# Tuning a minibinder against a LinC-like protein

The starting design was a 63-residue minibinder that laid its strands and a helix against a LinC-like protein from Sphingomonadales. All structures and binding outcomes here were computed, and none was checked by experiment.

Target sequence: MRLDITDAASWAGAVEAAVGAFGKLTTLYNTAGIIHGAMIQDETLEGWSKMIAVNQTALFLGLKMVAPEIAKSGNGAILNISSLVSVICEPGLISYAATKSAVRAMTKVAALEYVGQGVRVNTIVPGGMKTPMQANVTPEQVEWYKAQIPMGDLGEPNDIAYGALYLLSDEAKYVTGTELFIDGGWSSAA

Starting binder: MITMEKIYEDDDYEVYKFEVEDTDPFLVAVKPKGNDNDVKLFMSSDEEEALKTISLIFKRSRF

The binder's fourth strand and the loop before it paired with the target backbone, with V39, L41 and M43 hydrogen-bonding along the target stretch from K24 to A32. Its other strands covered a hydrophobic surface that included target L3, W11, A14 and F22, while its helix rested on target N158, A161, Y162 and L165. Each round made substitutions in the parent sequence, meaning the best design up to that point.

## Round 1: I2F and D38T

Binder loop residue I2 touched target M1, G13 and A14, while D38, in another loop, met target T26 and formed a salt bridge with K24. The double variant showed far better predicted binding and became the parent sequence.

F2 spread across target M1, R2, L3, S10 and G13. T38 lost the salt bridge, but binder K31 and N37 gained hydrogen bonds to the target backbone at F22 and K24, respectively. Either the broader packing or a better seated loop could explain the gain.

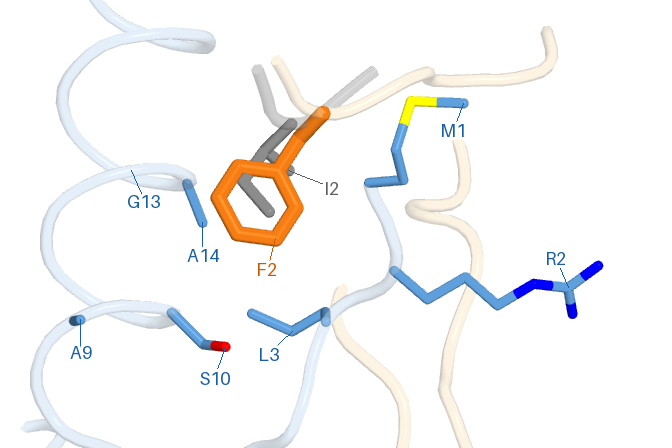
I2F, with the old side chain in gray, the new one in orange and target residues including M1, L3, S10 and G13 in blue. These views use one predicted model apiece and draw its polar contacts as dashes; only those that persist from model to model count as bonds in the text.

## Round 2: E21D and L27F

Binder loop residue E21 lay against target R2 and shared a backbone hydrogen bond with L3. L27, on the binder's third strand, touched target L3 and W11. With E21D and L27F, predicted binding weakened sharply, and both were dropped.

D21 lost the backbone bond and only grazed target R2. F27 added target A14, but binder M43 lost target A58. The shorter acid may have loosened the loop, or the ring may have crowded its neighbors.

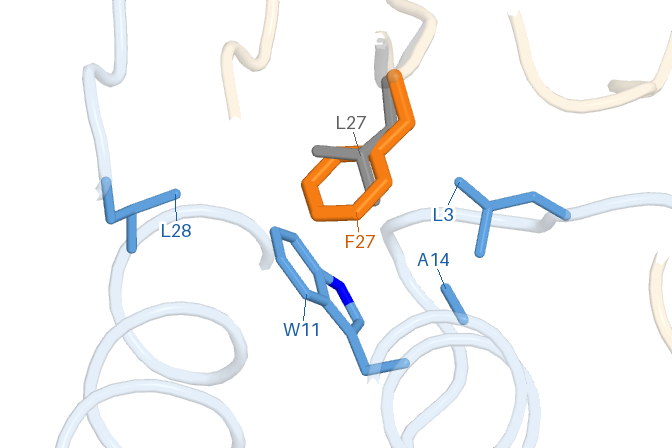
L27F beside target L3, W11, A14 and L28.

## Round 3: F18I and E21D

F18, on the binder's second strand, covered target L3 and A14, and E21 held target R2 and L3. The prediction was that with F18I and E21D the binder would bind worse, so the parent sequence stayed.

I18 no longer reached target L3, and D21 again lost the backbone bond. Binder M4 and S45 also shed contacts. A weaker hold on target L3 was a plausible cause, though neither substitution was isolated.

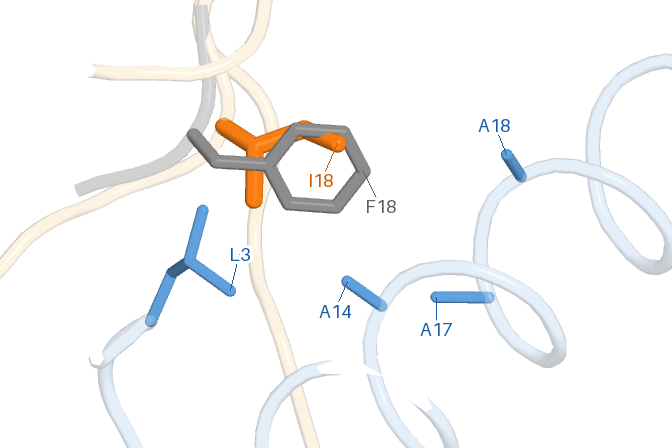
F18I beside target L3, A14, A17 and A18.

## Round 4: F63H

The binder's last residue, F63, had no lasting contact with the target. The F63H variant showed essentially unchanged predicted binding and was not kept. Histidine stayed clear of the target too, which probably explained the indifference.

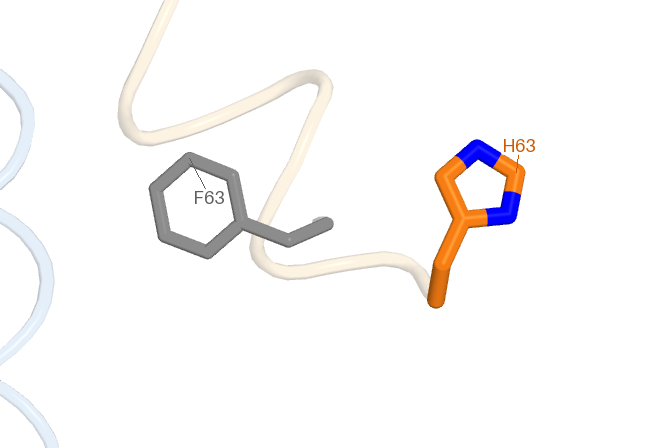
F63H, with the old binder overlaid on the new pose and no target residue near enough to draw.

## Round 5: M4L and P25L

M4, on the binder's first strand, touched target A17 and F22, and loop residue P25 nestled among target I5, A32 and V54. With M4L and P25L, modelled binding weakened, and the pair was discarded.

L4 kept only target F22, and binder L25 only target A32. Binder F2, F18 and L27 lost contacts too, and E21 came near the like-charged target D4. The leucines preserved hydrophobicity, so a mismatch in shape seemed the likelier problem.

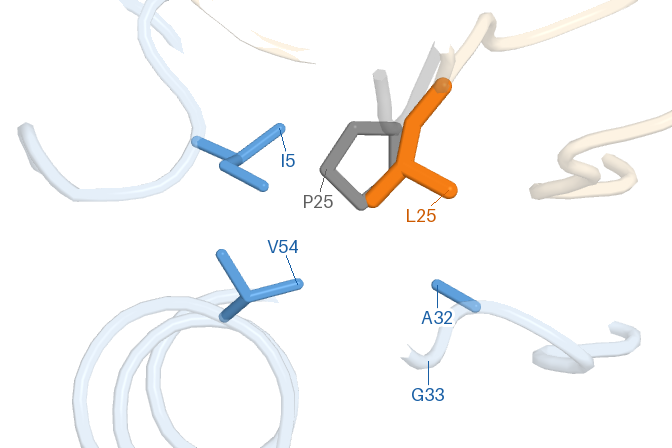
P25L beside target I5, A32, G33 and V54.

## Round 6: P25V and K31Y

Binder P25, against target I5, A32 and V54, changed alongside third-strand K31, which touched target F22 and bonded to its backbone. With these substitutions, the binder was expected to bind about equally well, and the parent sequence stood.

V25 retained all of proline's partners, while Y31 moved its packing and hydrogen bond to target A18. Compact valine appeared to fit the proline site more readily than leucine had.

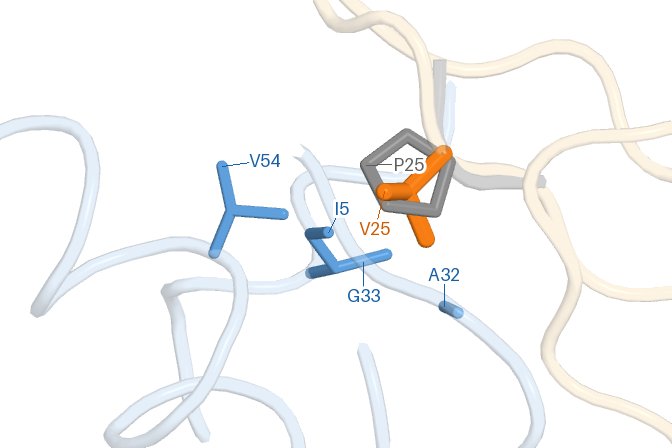
P25V beside target I5, A32, G33 and V54.

## Round 7: F42I and D46S

F42, on the binder's fourth strand, leaned on target Y29, and loop residue D46 just brushed target P132. The variant carrying F42I and D46S showed about the same computed binding and was set aside.

I42 still met target Y29, and S46 made no persistent contact. An aromatic ring therefore seemed dispensable at position 42.

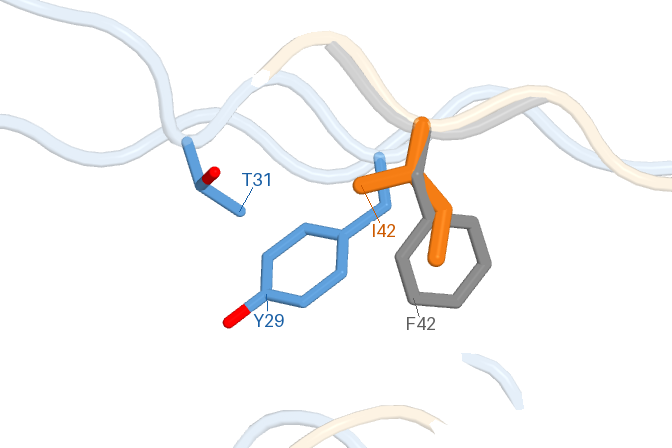
F42I beside target Y29 and T31.

## Round 8: S45N

S45, in the loop after the binder's fourth strand, hydrogen-bonded to the backbone of target G33. With S45N, predicted binding improved, and the substitution entered the parent sequence.

N45 kept that bond. Binder F18 picked up target A17 and V20 picked up target L3, while P25 lost target V54. The longer amide may have held the same backbone while letting the binder settle differently, although its own contacts did not explain the gain.

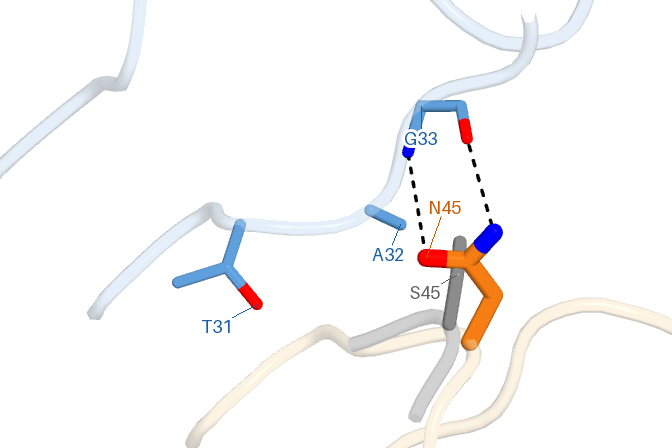
S45N beside target T31, A32 and G33.

## Round 9: F42L and E49N

Binder F42 rested on target Y29, and helix residue E49 skimmed target P157. If F42L and E49N were made, the binder was predicted to bind worse, so neither was retained.

L42 touched both target Y29 and T31, and other contacts appeared, but binder F18 lost target A17 and E21 lost a salt bridge to target R2. Those losses may have outweighed the additions. Which substitution caused them was unclear.

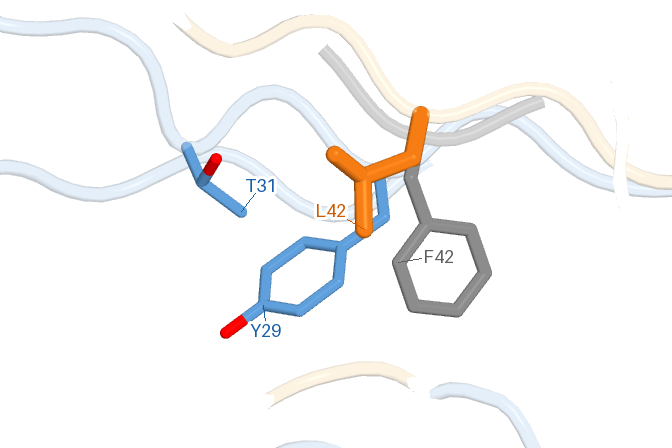
F42L beside target Y29 and T31.

## Round 10: F2M and L56T

Binder F2 covered the target's first residues plus S10 and G13, while helix residue L56 touched target N158, A161 and Y162. This variant showed little change in predicted binding and was not carried forward.

M2 covered much the same patch, and T56 hydrogen-bonded to target N158 while keeping the other helix contacts. Both sites seemed to accept different chemistry when coverage was preserved.

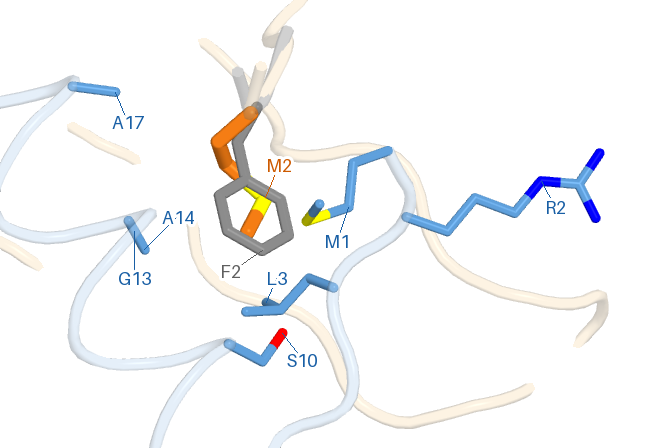
F2M among target residues including M1, L3, S10, G13 and A14.

## Round 11: V20K and L41V

Binder loop residue V20 touched target L3, and L41, on the paired strand, reached target L25 and V66. With V20K and L41V, computed binding fell steeply, and both were rejected.

K20 made only glancing contact with target R2 and L3, and binder E21 lost its salt bridge. V41 kept the backbone pairing but traded target V66 for L28. A charge beside a hydrophobic patch, a shortened anchor, or both could have been responsible.

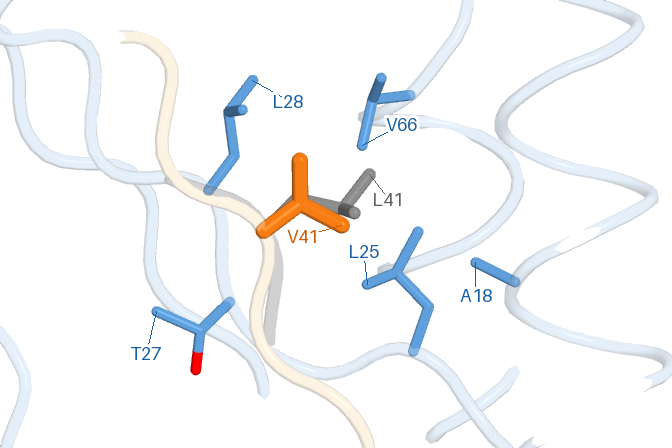
L41V among target residues including L25, L28 and V66.

## Round 12: T3P and L56I

T3, on the binder's first strand, scarcely met target M1, and L56 sat on target N158, A161 and Y162. Given T3P and L56I, the binder was expected to bind about as well as before, and the parent sequence remained.

Both new residues reproduced the old contacts, suggesting that position 3 was peripheral and position 56 tolerated altered branching.

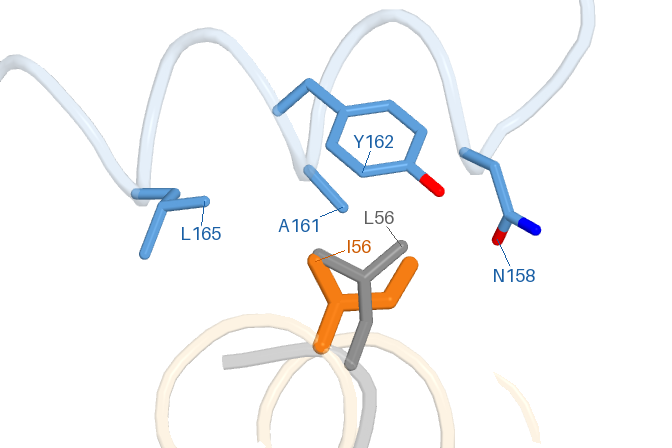
L56I beside target N158, A161, Y162 and L165.

## Round 13: I57F and R62K

In the binder's helix, I57 touched only target L165, while R62 in the tail had no stable partner. The double variant showed better predicted binding and became the parent sequence.

F57 reached target Y29, A161, A164, L165 and L168, and binder S61 also met target L165. K62 remained unengaged. The ring, bridging a target strand and helix, was the likelier contributor, though it was never tested alone.

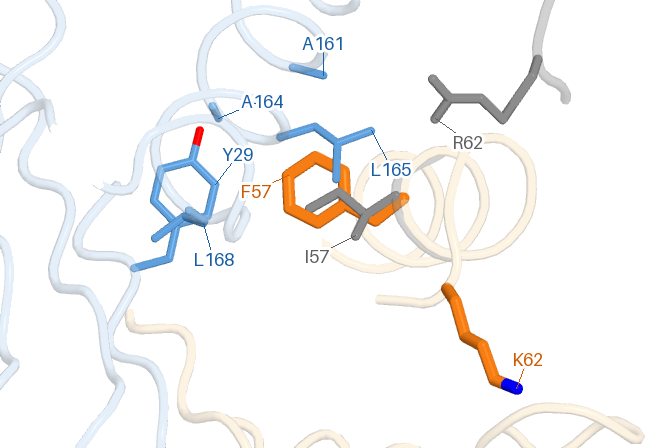
I57F and R62K, shown with target Y29, A161, A164, L165 and L168.

## Round 14: F2I and N37G

Binder F2 lay across target M1, R2, L3, S10 and G13, and loop residue N37 shared a backbone bond with target K24. With F2I and N37G, predicted binding held roughly steady, and neither was adopted.

I2 touched only target M1 and G13, while G37 kept the backbone bond, which needs no side chain. Restoring isoleucine at little apparent cost hinted that D38T had mattered in round 1, although glycine could have masked a loss here.

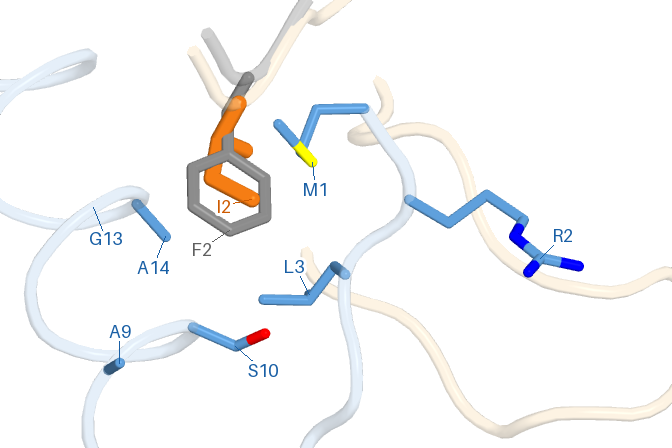
F2I among target residues including M1, L3, S10 and G13.

## Round 15: K40Y

K40, on the binder's fourth strand, lay against target T27. If K40Y was made, the binder was predicted to bind worse, so lysine stayed.

Y40 still touched target T27, but binder K31 lost its bond to target F22, N37 exchanged its backbone pairing with target K24 for another hydrogen bond, and M4 lost target A17. The bulky ring may have shifted the neighboring loop.

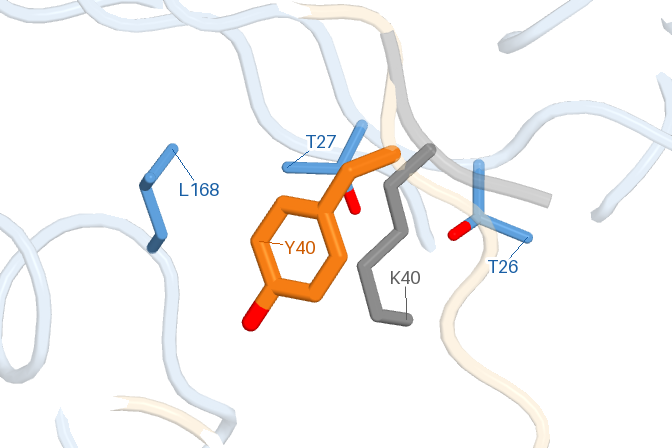
K40Y beside target T26, T27 and L168.

## The resulting design

The best design came from round 13 and carried I2F, D38T, S45N, I57F and R62K. Its predicted binding was far better than the starting design's, and its interface was modelled with confidence.

Final binder: MFTMEKIYEDDDYEVYKFEVEDTDPFLVAVKPKGNDNTVKLFMSNDEEEALKTISLFFKRSKF

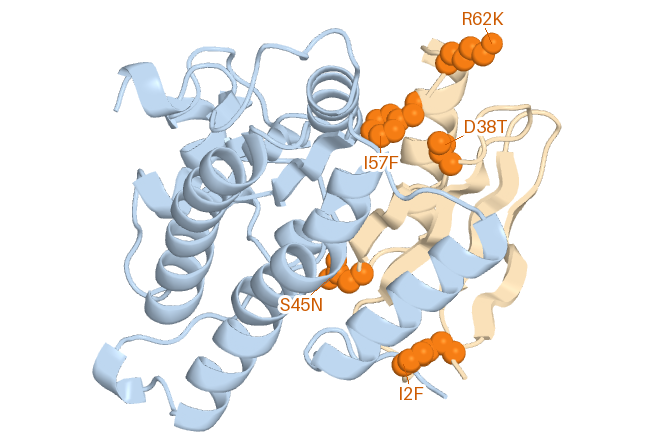
The whole final complex, with the target in pale blue, the binder in pale orange and side chains that differ from the start as orange spheres.

## What the target wants from a binder

The predictions favored backbone pairing through binder V39, L41 and M43, with hydrophobic side chains long enough to reach target V66 from position 41 and target W11 and A58 from position 43. Around that strand, they favored nonpolar M4, F18, V20 and L27 over the target surface from L3 to F22, a compact proline or valine at 25, and glutamate at 21 beside target R2. Asparagine at 45 was the only gain isolated by a single substitution. Threonine at 38 and an aromatic ring at 57 each belonged to a favorable pair.

Binder position 2 accepted several hydrophobic residues, and positions 3, 56 and 63 tolerated the changes tried. The predictions argued against tyrosine at 40 and, less certainly because the substitutions came in pairs, against shorter side chains at 18, 21 or 41, leucine at 4, 25 or 42, a ring at 27 and lysine at 20. Overall, they favored adding contact only where the strand pairing and the hold on target R2 and L3 stayed intact.